The surface this binder covers on UPF0246 protein CLL_A2361, from Clostridium botulinum, is formed by a loop near the start of the chain and a nearby, partly helical stretch. Both mix hydrophobic and polar side chains. The binder is a 119-residue nanobody, and numbering runs sequentially along each chain shown.

Target: MLVVISPAKTLDFNNINETLPMTNPKFLKEAKILVEELKNYDSYSLGKLMKTSDKLSLLNKNRFDIWNESFDNSRQCLIAFKGEVFKGMDVGSFNIEDLFYTNDHLRILSGLYGVLNPFDGVNPYRLEMGTKLSFNNYKNLYDYWKDKLKYKLIEDIKSTGNNTLVNLASYEYFKSIEGIDILDTSINIVTPIFKEYRNGKYKIVTMKAKKARGLMVSFIMKNKINNIEDLKKFDLEGYLYNEDLSNNNNLVFTLEN

Starting design: EVQLVESGGGLVQAGGSLRLSCAASGFTFSDSAFGWYRQAPGKQRVVVASITKSGSTAYPDSVKGRFTISRDNAKNTVYLQMNSLKPEDTAVYYCAKIGERYLPEDFHWGQGTQVTVSS

Backbone model:
């Protein structure tokens, strides 16, 4: 079974050892087209497009201006992305067998790169999948990527030996691959959901849920999980599978007080 | 004491082939993962092949399809078959025993063997 996650908005390229294999993103040509289009925006226009502060918009302008296809300033996306999901994953604790399993069983969605393997090299960038970038008769990035991401993911899912896709991405990113199970009816999508008991109800607490998504990825990769029944055994940080709140496609894990 | 001794380096013309060997001793070979790394002059040491204790392999795109890592647990030896060699493959090649964590400070390194590919 294959796991999909969202990227992080924050990247860190400091003090990274390059002993992991580095591969090219599948859609590097498509990413270059987007970068060339984004280079036509000045810092102010980028800030309007991406709804970012003046400081972040200038950083992003500089990132696109120096972006290139070579690996000179790139890092494997698995170790470059920062954020609550990646913190919860704790890749620094992975051994080589965990890292190889992760490269085969995890995919990271990206507005710029489409879909990334964990060992794919990326430059610093910011481009959210929901960005309303319109060019060359494309309305937005969902229109630009169309079915390209779905075809790659179908191949990658099937190569795991289990046609299950574990959705740990936000809807903004998962929307780019919506209908993958219509395109290939052998694909089964399951969505882990993390809830906490608060004020008499089970609620999603956004920051804790993001960390829990990372813990779930770590659980899957370290234990070489490749089926739904073993996925239900997830119990990190007090979460337990809740059968009553779950169905065939939504696997609910609850954290009690 | 962990010992790793590389051999099989040398001078070869572009398009040629070379097989590197890494003889290992002082630890349980079958419980360990290994890698081949290379360092060109003035550049960082980078991975060219990795193999787990179960035999799973990974390669960077720069050598994928040309290089093959293998292991012989009976001989305590790791191999690197290098085909279709290019001048940019010129480097010192190191065998490494990969530590429990994937951190270079936990690895054990051989002394290295020179590979030179002439145009």
């Amino acid at each position: 079974m294959l796991v999909v996650i969202s990227p992080a908005k924050t990247l860190d390229f400091n003090n990274i050892n390059e002993t992991l294999p580095m591969t090219n993103p599948k859609f590097l040509k498509e990413a270059k087209i987007l970068v060339e289009e984004l280079k036509n925006y000045d810092s102010y226009s980028l800030g309007k497009l991406m709804k970012t502060s003046d400081k972040l918009s200038l950083l992003n302008k500089n990132r696109f201006d120096i972006w290139n296809e070579s690996f000179d300033n790139s890092r494997q996306c698995l170790i470059a992305f920062k954020g609550e999901v990646f913190k919860g994953m704790d890749v620094g604790s992975f051994n080589i067998e965990d890292l190889f399993y992760t490269n085969d069983h995890l995919r990271i969605l990206s507005g710029l790169y489409g879909v990334l393997n964990p060992f794919d090299g990326v430059n610093p960038y910011r481009l959210e999948m929901g960005t309303k970038l319109s060019f060359n008769n494309y309305k937005n990035l969902y229109d630009y990527w169309k079915d390209k991401l779905k075809y790659k993911l179908i191949e990658d899912i099937k190569s795991t030996g289990n046609n299950t896709l574990v959705n740990l991405a936000s809807y903004e990113y998962f929307k780019s691959i919506e209908g993958i199970d219509i395109l290939d009816t052998s694909i089964n999508i399951v969505t882990p959901i993390f809830k906490e008991y608060r004020n008499g109800k089970y609620k999603i607490v956004t920051m804790k849920a993001k960390k829990a998504r990372g813990l779930m990825v770590s659980f899957i990769m370290k234990n070489k999980i490749n089926n739904i029944e073993d996925l239900k055994k997830f119990d990190l940080e007090g979460y337990l599978y809740n059968e009553d709140l779950s169905n065939n496609n939504n696997l609910v894990f609850t954290l009690e007080n | 004491e962990v010992q790793l001794v590389e051999s099989g380096g040398g001078l070869v013309q572009a398009g040629g082939s070379l097989r590197l060997s890494c003889a290992a001793s002082g630890f349980t070979f079958s419980d360990s993962a290994f890698g081949w790394y290379r360092q060109a002059p003035g550049k960082q040491r980078v991975v060219v092949a990795s193999i787990t204790k179960s035999g799973s392999t990974a390669y960077p795109d720069s050598v994928k399809g040309r290089f093959t890592i293998s292991r012989d647990n009976a001989k305590n030896t790791v191999y690197l078959q290098m085909n279709s060699l290019k001048p940019e493959d010129t480097a010192v090649y190191y065998c490494a025993k990969i530590g429990e964590r994937y951190l270079p400070e936990d690895f054990h390194w051989g002394q290295g063997t020179q590979v030179t590919v002439s145009s």

At the start, the binder's framework residues Y37, V47 and P60 lie against the target loop from T19 to P21. In CDR2, the second binding loop, S50, T52 and A58 gather around target F100. In CDR3, Y102 reaches both parts of the site.

All structures and binding changes here are computed rather than measured, and reflect how a structure prediction model rates each variant's interface. Each candidate makes one substitution in the running best, initially the starting design.

Is S54V bad news for binding?

Prediction: No, it is neutral news. Binder position 54, in CDR2, makes no lasting contact with the target as serine or valine, so trading a hydroxyl for a hydrophobic branch probably has little to act on. The starting design stays.

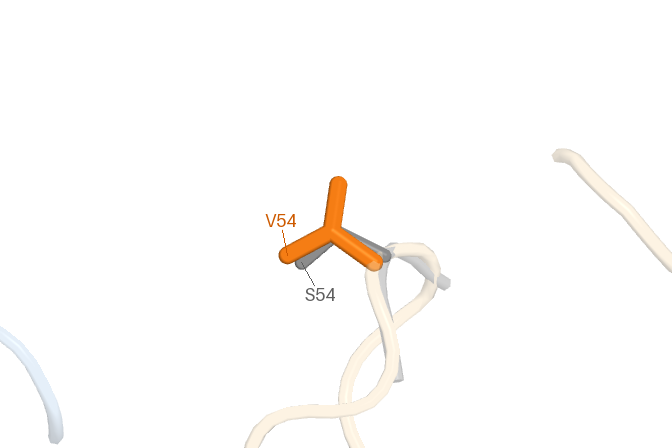
S54V, with the old side chain gray and the new one orange; target residues, blue in the close-ups, are too distant to appear here. The close-ups each come from a single predicted structure, whose polar contacts are dashed; the discussion ignores those that don't recur across predictions.

Would A33W be likely to compromise the binder's hold?

Prediction: Yes, severely. The CDR1 alanine only grazes target I96, and with tryptophan the model cannot place the binder confidently. The large double ring may not fit where a methyl group sits, though no reliable structure confirms this. Alanine stays.

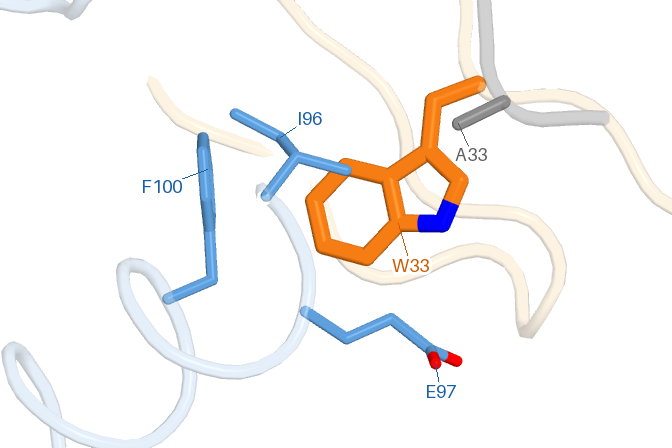
A33W beside target I96, E97 and F100.

Suppose Y102L is introduced: what happens to binding?

Prediction: Binding stays about level. The CDR3 tyrosine rests against target T19, L20, I96 and L99 and hydrogen-bonds to the T19 backbone. Leucine gives up T19 but keeps the hydrophobic partners, while binder D61 gains a hydrogen bond to target N24. Hydrophobic packing may therefore be the main job here. The substitution is not kept.

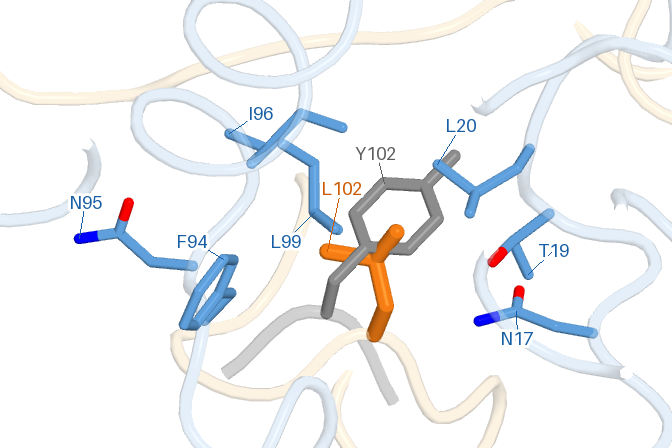
Y102L among target residues including T19, L20, I96 and L99.

How does the Y59L candidate bind compared with the running best?

Prediction: It binds much as the running best does. Either side chain at this CDR2 position only brushes target P21 and T23, suggesting the ring adds little. Elsewhere, binder A33 settles against target I96 and binder D61 hydrogen-bonds to target N24, without a net benefit. Tyrosine stays.

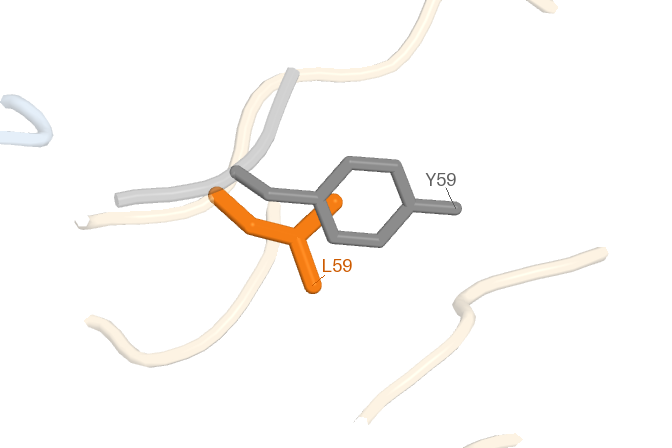
Y59L, with no target residue near enough to draw.

Does binding survive T52H intact?

Prediction: No, it weakens sharply. The CDR2 threonine sits against target E97 and F100, whereas the histidine candidate has no dependable bound arrangement. A plausible reading is that the imidazole ring needs more room than this spot beside the helix offers. Threonine stays.

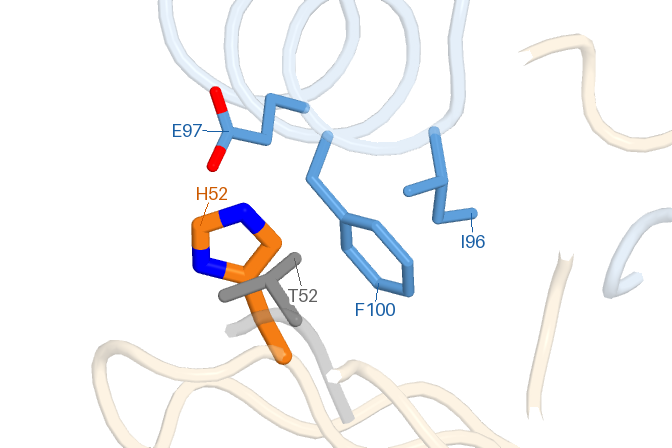
T52H beside target I96, E97 and F100.

Does E100F reduce the binder's affinity for the target?

Prediction: Yes, affinity seems to decrease. Binder E100, in CDR3, makes only glancing contact with target N95, and phenylalanine leaves the binder's placement uncertain. An aromatic ring may suit this position less than an acidic group, but so faint a contact does not explain the loss. The candidate is dropped.

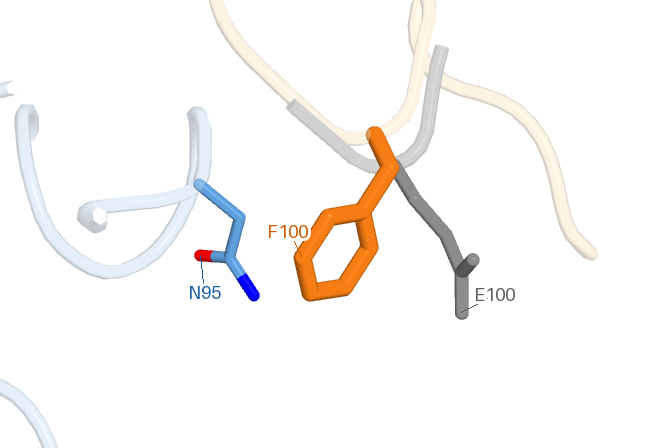
Binder substitution E100F near target N95.

Is S50M bad news for binding?

Prediction: No, good news: binding rises. The CDR2 serine contacts only target F100. Methionine keeps that partner and also reaches L20, P21 and I96, so its long, flexible, nonpolar chain appears to fill the space between the target's loop and helix. Binder Y37 also gains a hydrogen bond to the target T19 backbone, and binder D61 one to target N24. S50M is carried forward as the running best.

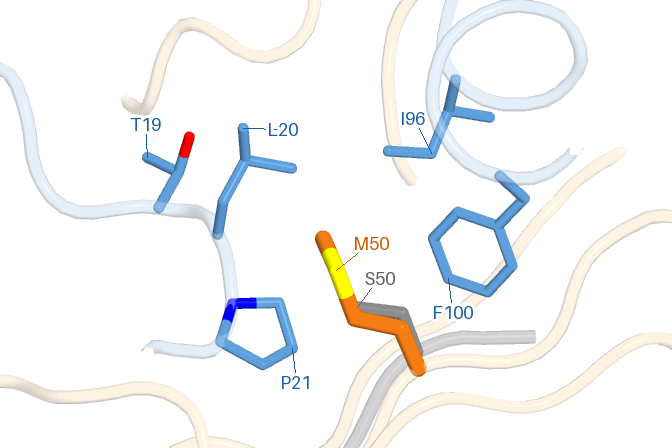
S50M among target T19, L20, P21, I96 and F100.

Would E100D be likely to loosen the binder's hold?

Prediction: Unlikely; the hold probably stays the same. Aspartate is shorter than glutamate but keeps the negative charge, and it likewise just skims target N95. Set beside E100F, this suggests that polarity or charge matters more here than exact length. Glutamate stays.

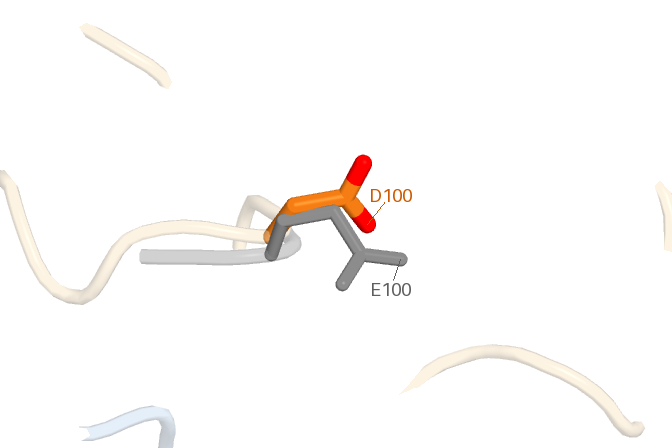
E100D, with no target residue close enough to show.

Suppose A33V is introduced: what happens to binding?

Prediction: Binding decreases. Valine presses against target I96, which alanine hardly reaches, so added contact is no guarantee of improvement. Since tryptophan also does poorly, the likely lesson is that this CDR1 position has little room for bulk. Alanine is retained.

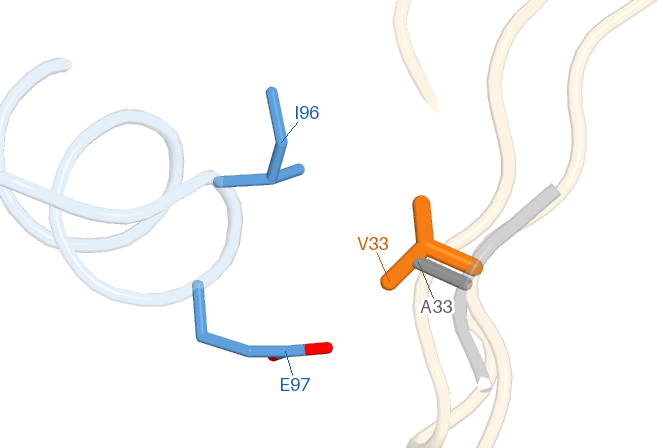
A33V beside target I96 and E97.

With M50 now in place, how does the S54V candidate bind compared with the running best?

Prediction: It binds about equally well. Serine and valine both now graze target E97, but the position still seems too peripheral for this change of chemistry to count. Serine stays.

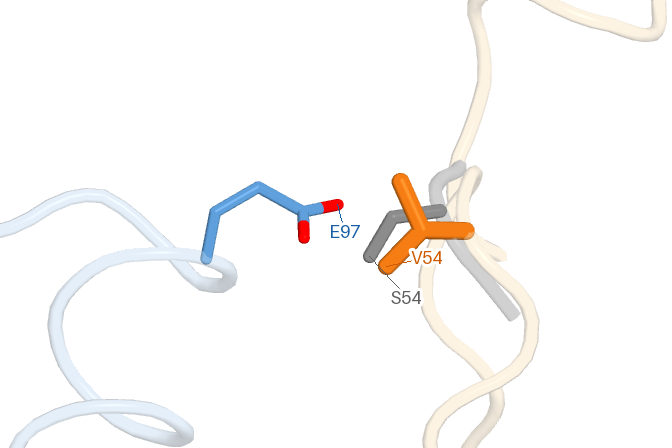
S54V near target E97.

Does binding survive L103V intact?

Prediction: Yes, essentially intact. Neither leucine nor the shorter valine at this CDR3 position holds a consistent contact with the target, so there is probably little to lose or gain. The running best is unchanged.

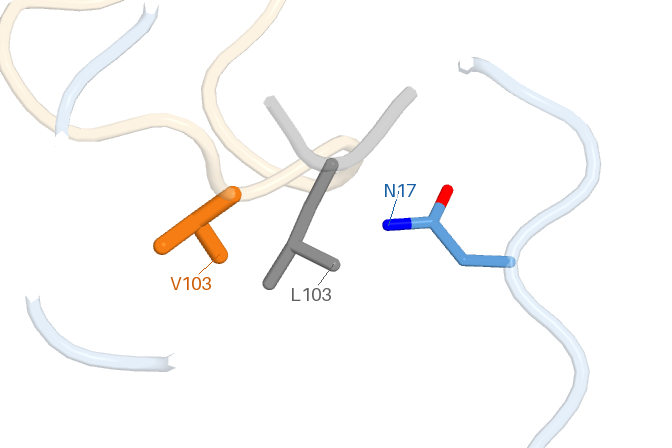
L103V near target N17.

Does K53Y reduce the binder's affinity for the target?

Prediction: Yes, affinity seems to fall. The CDR2 lysine lies against target E97 and hydrogen-bonds to it through its own backbone. Tyrosine keeps the packing, while the backbone bond shifts to binder S54. Losing a positive charge beside the acidic E97 could be the cost, although the contacts alone do not establish it. Lysine stays.

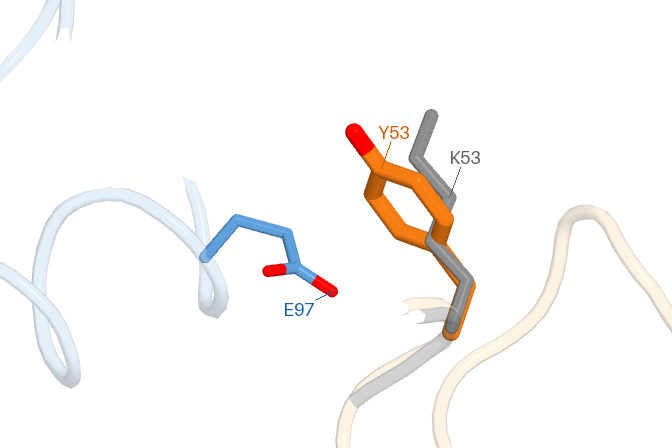
K53Y beside target E97.

Is T52P bad news for binding?

Prediction: No, binding is about the same. In the running best, threonine contacts target E97 and F100 and hydrogen-bonds to E97. Proline keeps only F100, and binder V47 loses touch with target L20. In possible compensation, binder S56 hydrogen-bonds to target D104, and binder A58 meets target P21 and F119. Taken with T52H, this suggests that compactness matters more than the hydroxyl. Proline is not adopted.

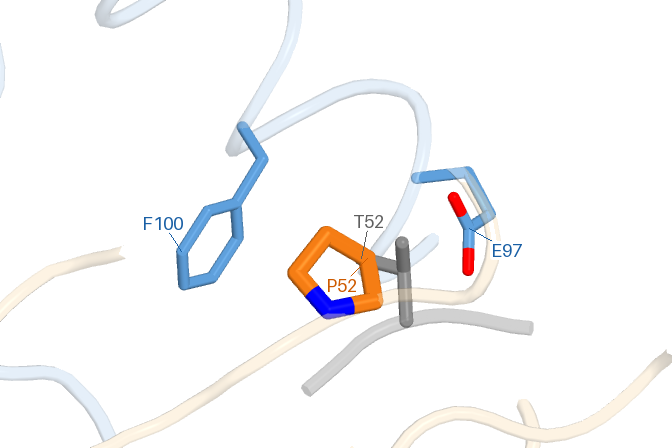
T52P beside target E97 and F100.

Would A58Y be likely to compromise the binder's hold?

Prediction: Unlikely; the hold probably tightens a great deal. The CDR2 alanine touches only target F100, while tyrosine spans both P21 and F100. Aromatic rings pack well against proline and phenylalanine, which may explain the gain. Elsewhere, binder A33 and T52 close onto target I96, and the Y102 backbone hydrogen-bonds to target N17. The improvement comes even though binder V47 leaves target T19 and L20, and binder K53 loses its backbone bond to target E97. A58Y is carried forward.

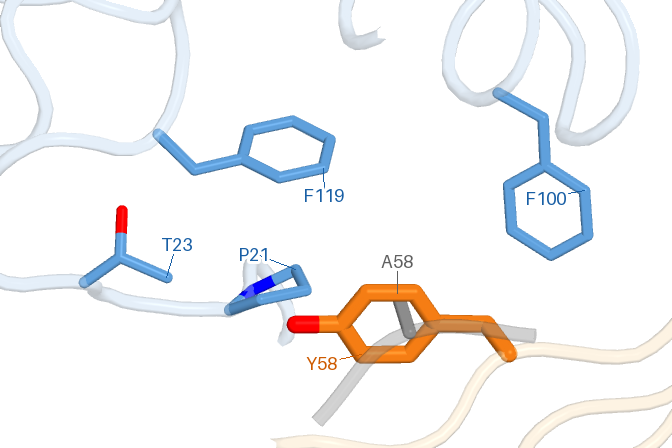
A58Y among target P21, T23, F100 and F119.

The best design overall combines S50M and A58Y. It is predicted to bind far better than the starting design, and its interface is modelled with confidence.

Final design: EVQLVESGGGLVQAGGSLRLSCAASGFTFSDSAFGWYRQAPGKQRVVVAMITKSGSTYYPDSVKGRFTISRDNAKNTVYLQMNSLKPEDTAVYYCAKIGERYLPEDFHWGQGTQVTVSS

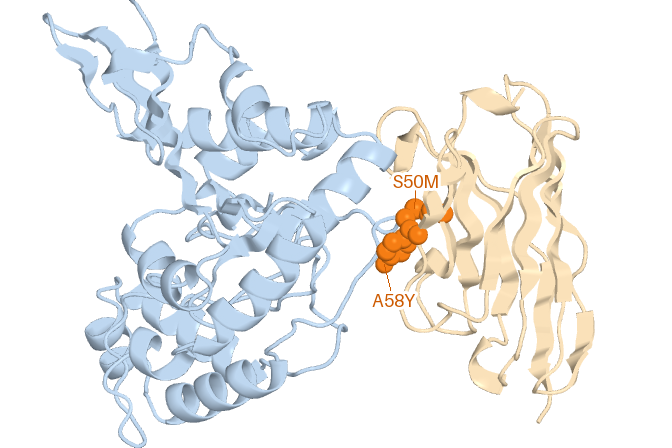
The whole final complex, with the target pale blue, the binder pale orange and the side chains from S50M and A58Y as orange spheres.

Against this target, the predictions favor a binder that bridges the hydrophobic surface between P21 in the loop and I96 and F100 in the helix. That calls for a long nonpolar side chain at binder position 50 and an aromatic one at 58. Position 102 covers target L20, I96 and L99, with tyrosine or leucine serving about equally. In the final model, binder Y37, F107 and W109 also surround target T19, though no candidate tests them.

Close to the helix, the predictions favor restraint: alanine at binder position 33, a compact threonine or proline at 52, and lysine over tyrosine at 53. Binder position 100 fares better acidic than aromatic, while the substitutions tried at 54, 59 and 103 make little difference. The changes to avoid are added bulk at 33, histidine at 52, and aromatic rings in place of the charges at 53 and 100.